The target was a helix-turn-helix transcriptional regulator from Comamonadaceae.

Target sequence: MQLNRTKPEAPVYIQGPRLRQRWGISNSTFYEKLKAGVIPAPEYPFGPSKPYWRMEAIERFEDASKVGA

Starting nanobody, numbered sequentially along the chain: QVQLQESGGGLVQPGGSLRLSCAASGFTFSMQYMYWVRQAPEKGLEWVSTIYPDSSTTYYKDSVKGRFTVSRDNAKNTLYLQMNSLKPEDAAQYYCATDYYDGRKLYPYRGQGTQVTVSS

The predicted pose of the binder on its target:
């Protein structure tokens, strides 16, 4: 019996409502930031009307804003 | 700890040019989205331009496209805004800005600003 040790790295996504809640911002503020390009851009893995954000991109964005570099 | 200090504002005639600078410290500037906002008297803050951490992508408010150029020098931790063909409606206090995440909320952070006045 051969064990399959291959474990492809799959992206982890977050949707807009959870991301807004995570960042403690209103829907209008989130939309303004997204239009202005001041936060990471979404991807559309499941069609053009359903935006998703890669968690690694969100975490990289958050880490870059930490004080004390 | 986070510090943003704008400079380069002044008085110019319509059609003139100015170059704004923003010295940054207290965070990893080379990994941060940076943007310019402005505020005219009795108006709210208005987004002007954004630049990605590696300068790969820039965004502009429609009314400044073709006249303003945002840039950055990550080795010097400095953000720039080259403003050409200035118009009276561009007169405002200009702020460089970034967003800060404290683990619970995302906050905007801006410097003290620099004044741009356009008059004949």
């Amino acid at each position: 019996m051969q064990l399959n040790r291959t474990k492809p790295e799959a992206p982890v996504y977050i949707q807009g409502p959870r991301l807004r809640q995570r960042w403690g911002i209103s829907n209008s503020t989130f939309y303004e930031k997204l239009k202005a390009g001041v936060i990471p851009a979404p991807e559309y893995p499941f069609g053009p009307s359903k935006p998703y954000w890669r968690m690694e991109a969100i975490e990289r964005f958050e880490d870059a804003s930490k004080v004390g570099a | 700890q986070v510090q943003l200090q704008e400079s380069g504002g002044g008085l110019v005639q319509p059609g003139g040019s100015l170059r704004l600078s923003c010295a940054a410290s207290g965070f990893t500037f080379s990994m941060q989205y940076m943007y310019w906002v402005r505020q005219a008297p009795e108006k709210g803050l208005e987004w002007v331009s954004t630049i990605y951490p590696d300068s790969s992508t820039t965004y502009y408010k429609d009314s400044v496209k073709g006249r303003f150029t945002v840039s950055r020098d990550n080795a010097k931790n400095t953000l720039y805004l080259q403003m050409n063909s200035l118009k009276p409606e561009d007169a405002a206090q200009y702020y460089c800005a970034t967003d800060y995440y404290d683990g619970r909320k995302l906050y905007p952070y801006r410097g003290q600003g620099t004044q741009v006045t356009v008059s004949s």

Nothing was measured in a lab: structures and outcomes alike came from a model's predictions of the interface.

Mutating the binder's Gln32 to Tyr, in CDR1, was predicted to weaken binding greatly. The glutamine had rested against target Ala64 and Ser65 and hydrogen-bonded to the Ser65 backbone. With tyrosine, the model could not place the nanobody reliably, perhaps because a rigid ring needed more room than this helix end offered.

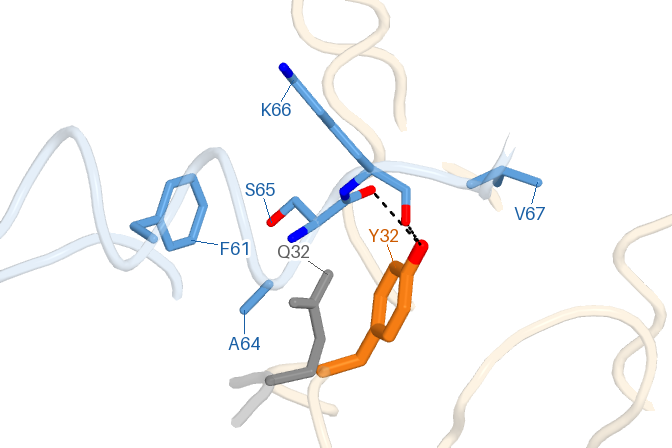
Gln32 to Tyr near target Ala64 and Ser65, with the old side chain gray, the new one orange and target residues blue. Throughout, dashed lines are the polar contacts of just the one model drawn; the text counts only contacts that most of the models share.

Thr50 to Leu, in the binder's CDR2, was computed to be highly unfavorable. Threonine had made a hydrogen bond to the backbone of target Ala36 while lying against Gly37 and Val38. The larger leucine had no hydroxyl to offer that backbone, which may explain why no dependable complex emerged.

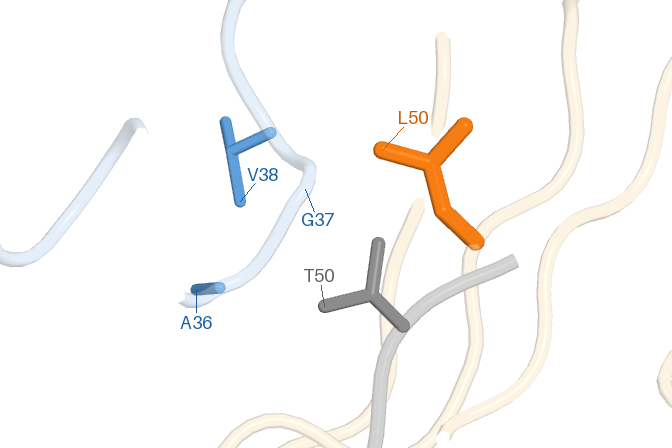
Thr50 to Leu beside target Ala36, Gly37 and Val38.

In CDR3, Tyr101 to His had a large negative predicted effect. The tyrosine had contacted target Arg22, Trp23 and Glu62, hydrogen-bonding to the Arg22 backbone and, through its own backbone, to target Ser65. The variant's binding mode was uncertain. Histidine's smaller ring probably could not cover the same surface or reach as far.

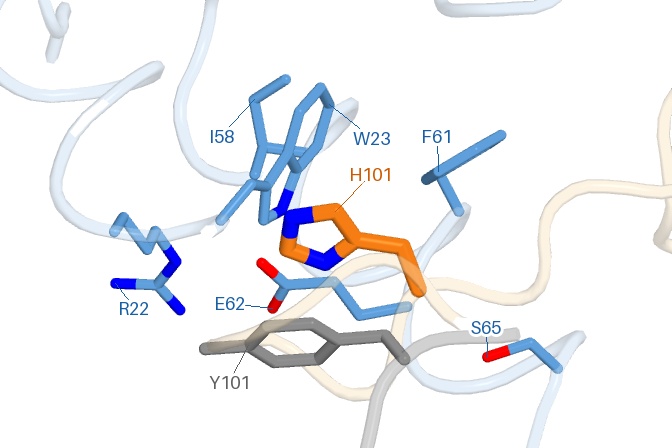
Tyr101 to His, overlaid on the parent pose, with target Arg22, Trp23, Glu62 and Ser65.

Asp99 to Ile, also in CDR3, was predicted to be strongly deleterious. Aspartate had formed a salt bridge with target Lys33, a pairing that a hydrocarbon side chain could not supply. The model found no convincing placement for this variant.

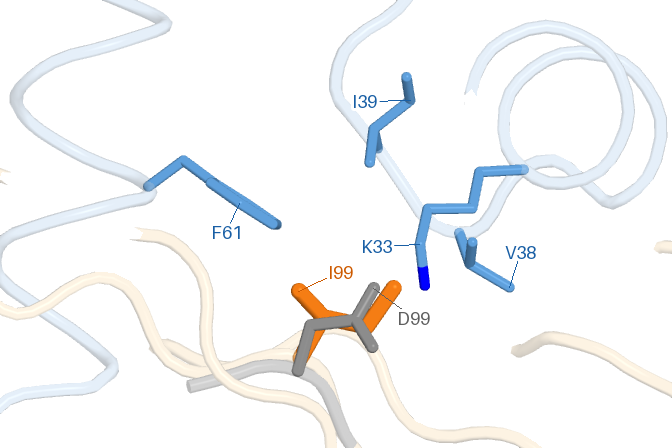
Asp99 to Ile, overlaid on the parent pose, near target Lys33, Val38, Ile39 and Phe61.

Changing binder Thr50 to Ile was predicted to weaken binding sharply. Isoleucine kept threonine's branched shape but added bulk and gave up the hydroxyl suited to the backbone of target Ala36. The docking became unreliable, suggesting that branching alone was not enough.

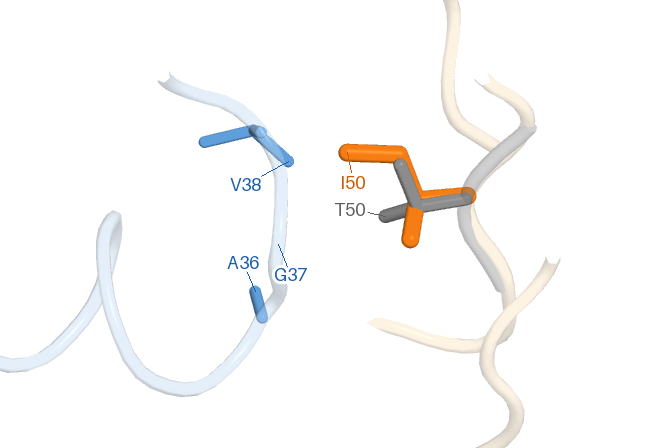
Thr50 to Ile, overlaid on the parent pose, beside target Ala36, Gly37 and Val38.

The predicted effect of binder Gln32 to Asn was negative, though less so than with tyrosine. Asparagine held its amide closer to the main chain, where it may have fitted poorly against target Ala64 and Ser65. With no trustworthy pose for the variant, that explanation remained tentative.

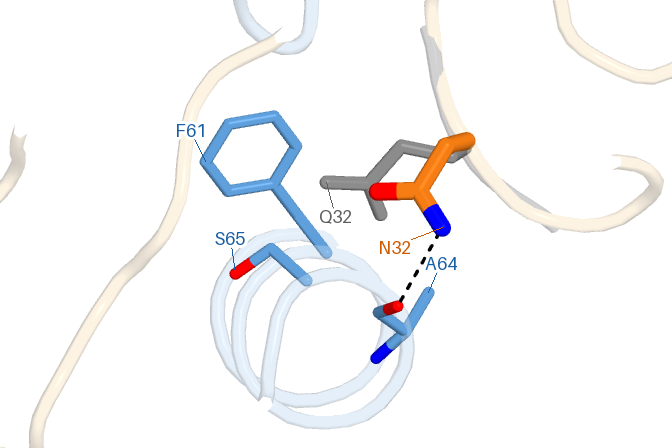
Gln32 to Asn near target Phe61, Ala64 and Ser65.

Binder Asp99 to Thr was computed to be very unfavorable. Threonine was small and polar but had no charge to pair with target Lys33, and the complex was left poorly defined. Polarity alone apparently could not stand in for the salt bridge.

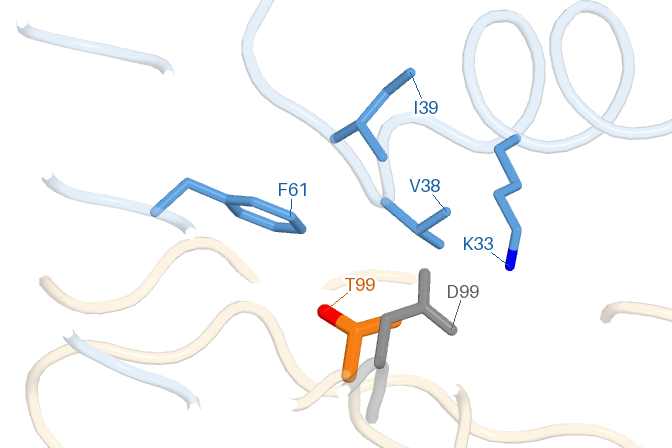
Asp99 to Thr, overlaid on the parent pose, near target Lys33 and Phe61.

For Tyr100 to Glu, in CDR3, the predicted effect was strongly negative. The tyrosine had lain against target Ser65 and Val67, whereas the glutamate variant could not be positioned with confidence. Trading a broad ring for a charge beside a nonpolar valine plausibly cost useful packing.

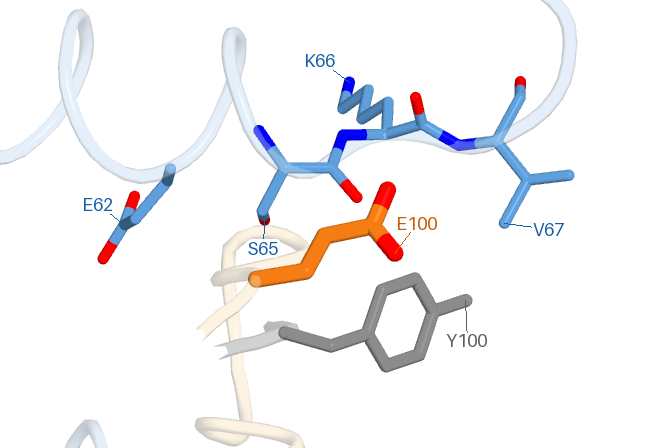
Tyr100 to Glu, overlaid on the parent pose, with target Glu62, Ser65 and Val67.

Tyr107 to Lys, further along CDR3, was predicted to strengthen binding. Neither residue made a persistent contact with the target, so the contacts did not explain the gain. This variant replaced the starting nanobody as the parent sequence.

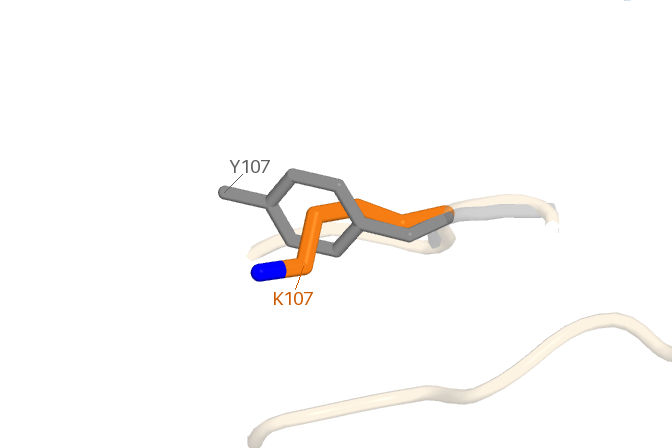
Tyr107 to Lys, with no target residue near enough to be drawn.

On that background, binder Gln32 to Gly was computed to be favorable. In the parent sequence the glutamine still leaned on target Ala64 but no longer hydrogen-bonded to Ser65, and glycine only grazed Ala64. Given the tyrosine and asparagine results, freedom from crowding or a more flexible backbone may have mattered more here than side-chain contact. Gly32 joined Lys107 in the parent sequence.

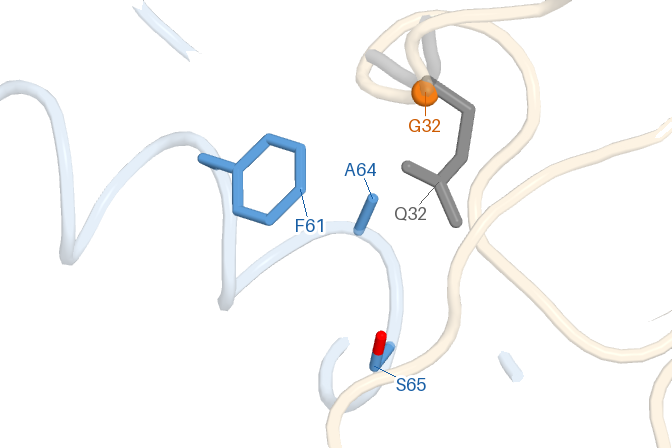
Gln32 to Gly near target Phe61, Ala64 and Ser65.

Tyr59 to Val, in CDR2, was predicted to be neutral. The ring's contact with target Gly37 gave way to a marginal one between valine and target Ala36. That packing seemed to contribute little, and the parent sequence kept Tyr59.

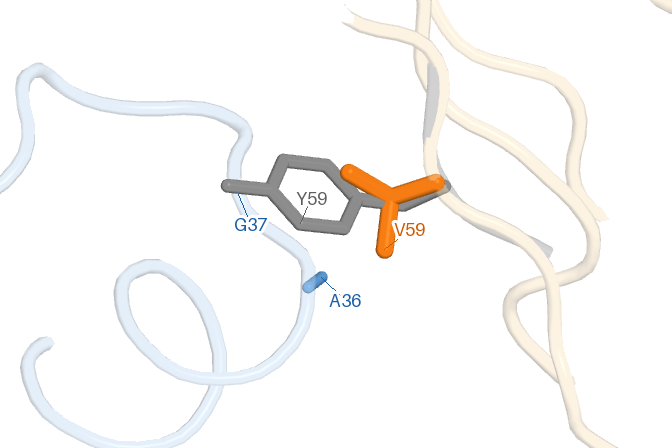
Tyr59 to Val beside target Ala36 and Gly37.

A large negative effect was predicted for Gly26 to Pro, in CDR1. Neither residue engaged the target steadily, but contacts disappeared further along the loop. Binder Thr28 lost its packing and its backbone-to-backbone hydrogen bond with target Ala64, and binder Met31 lost touch with target Asp63. Proline's restricted backbone probably reshaped the loop and drew it away from the helix.

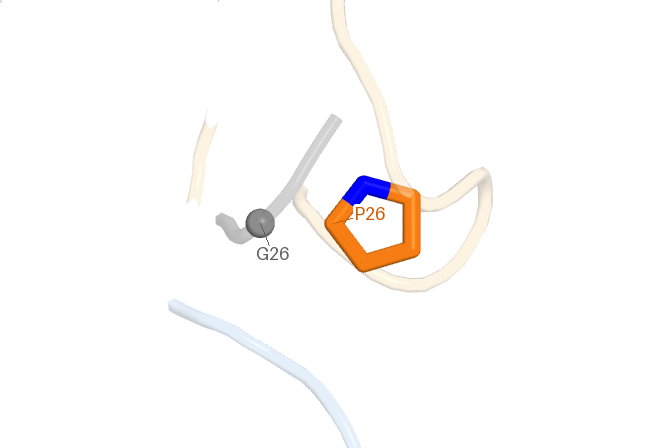
Gly26 to Pro, with the parent binder overlaid on the new pose and no target residue near enough to be drawn.

Binder Asp99 to Leu was predicted to be severely deleterious. Leucine resembled aspartate in outline but could not form the salt bridge to target Lys33, and the model settled on no reliable arrangement. Shape without charge appeared insufficient.

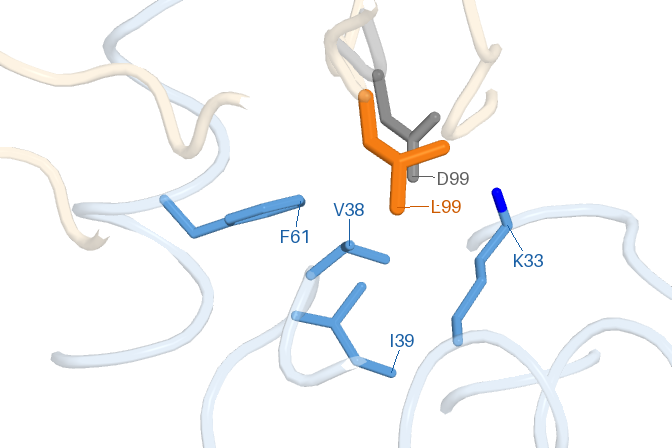
Asp99 to Leu, overlaid on the parent pose, near target Lys33, Val38 and Ile39.

Tyr33 to Phe, in CDR1, left predicted binding essentially unchanged. Phenylalanine sat against target Val38, Ile39, Pro40 and Phe61 just as tyrosine had. This suggested that the ring did the work on this hydrophobic patch and that the hydroxyl was dispensable. The mutation was not carried forward.

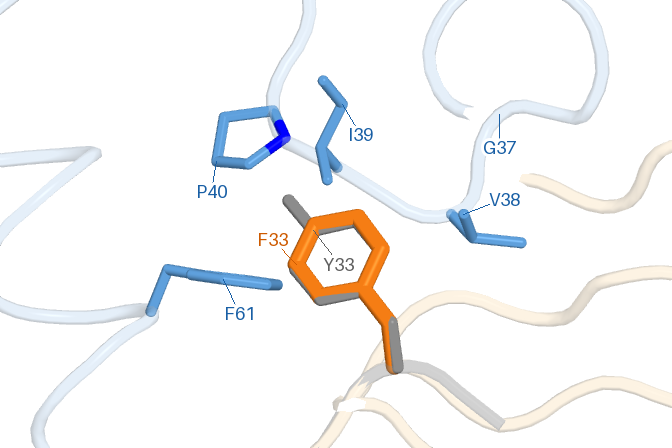
Tyr33 to Phe with target Val38, Ile39, Pro40 and Phe61.

In the same loop, Met31 to Ile was computed to be neutral. Both side chains contacted target Asp63 and Ala64, so the site seemed to accept either a flexible or a branched nonpolar group. Methionine stayed in the parent sequence.

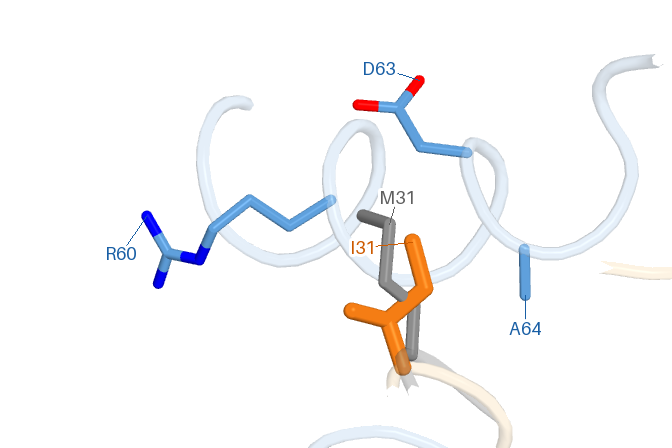
Met31 to Ile near target Arg60, Asp63 and Ala64.

Binder Asp99 to Thr, now in the parent sequence carrying Gly32 and Lys107, was again predicted to weaken binding greatly. The salt bridge to target Lys33 was removed, and no credible pose remained. The retained mutations had evidently not made the aspartate dispensable.

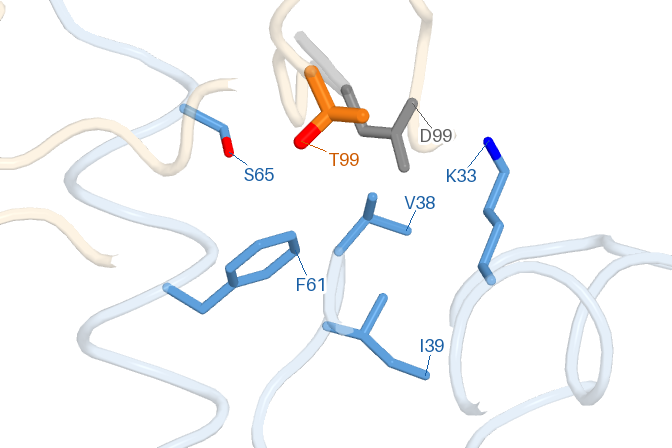
Asp99 to Thr near target Lys33, Phe61 and Ser65.

The computed effect of binder Asp99 to Val was highly unfavorable. The nanobody adopted a different pose, in which valine lay against target Phe46 and Tyr52 and the pairing with target Lys33 was gone. These hydrophobic contacts belonged to another binding mode and did not appear to make up for the loss.

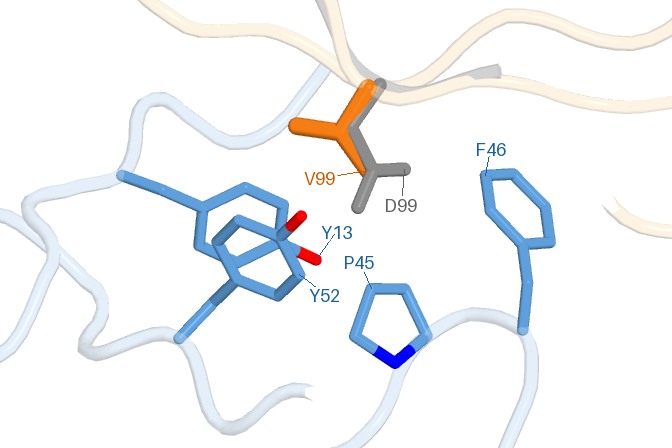
Asp99 to Val, with the parent binder overlaid on the new pose, near target Tyr13, Pro45, Phe46 and Tyr52.

Mutating binder Thr50 to Met was predicted to be strongly deleterious. Methionine could not reproduce the hydroxyl's bond to the backbone of target Ala36, and the variant's placement was uncertain. As with leucine and isoleucine, a larger nonpolar group seemed ill suited to the close approach of target Gly37 and Val38.

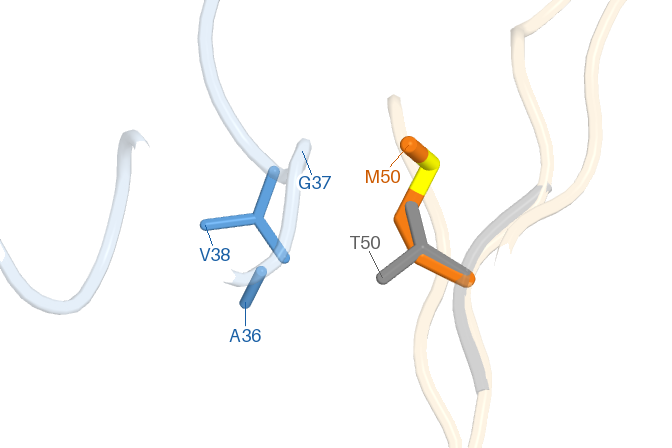
Thr50 to Met, overlaid on the parent pose, beside target Ala36, Gly37 and Val38.

The best design of the series combined Gln32 to Gly with Tyr107 to Lys. It was computed to be far more favorable than the starting nanobody, and its interface was modelled with confidence.

Final sequence: QVQLQESGGGLVQPGGSLRLSCAASGFTFSMGYMYWVRQAPEKGLEWVSTIYPDSSTTYYKDSVKGRFTVSRDNAKNTLYLQMNSLKPEDAAQYYCATDYYDGRKLKPYRGQGTQVTVSS

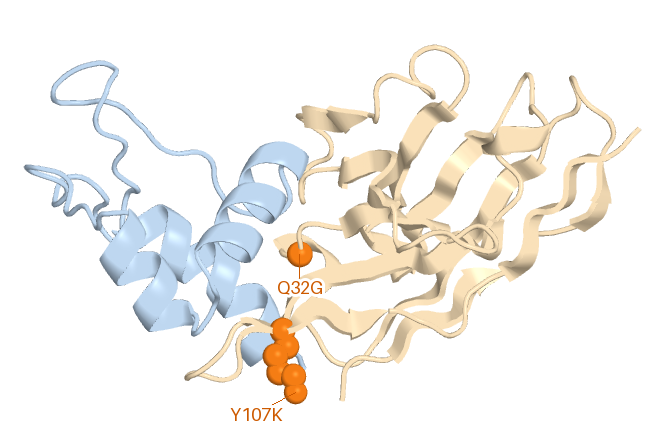
The whole final complex, with the target pale blue, the binder pale orange and the mutated positions, Gly32 and Lys107, as orange spheres.

Against this target, the predictions favored keeping binder Asp99 for its salt bridge to target Lys33, and a small hydroxyl-bearing Thr50 for the backbone of target Ala36. They also favored tyrosines in CDR3: Tyr100, which in the final model touched target Ser65 and hydrogen-bonded to its backbone, and Tyr101, which spanned target Arg22, Trp23 and Glu62. At binder position 33, either tyrosine or phenylalanine served to cover the target's hydrophobic patch around Val38 and Phe61. Binder Tyr35, Trp47 and Leu106 added packing, with Leu106 also bonding backbone to backbone with target Trp23, but these positions were never varied.

Around that core, the predictions preferred glycine at binder position 32 and, for reasons the contacts did not reveal, lysine at 107. They tolerated isoleucine at 31 and valine at 59. They argued against uncharged residues at 99, larger nonpolar ones at 50, glutamate at 100, histidine at 101, and tyrosine or asparagine at 32. They likewise disfavored proline at 26, which cost binder Thr28 its backbone hydrogen bond to target Ala64.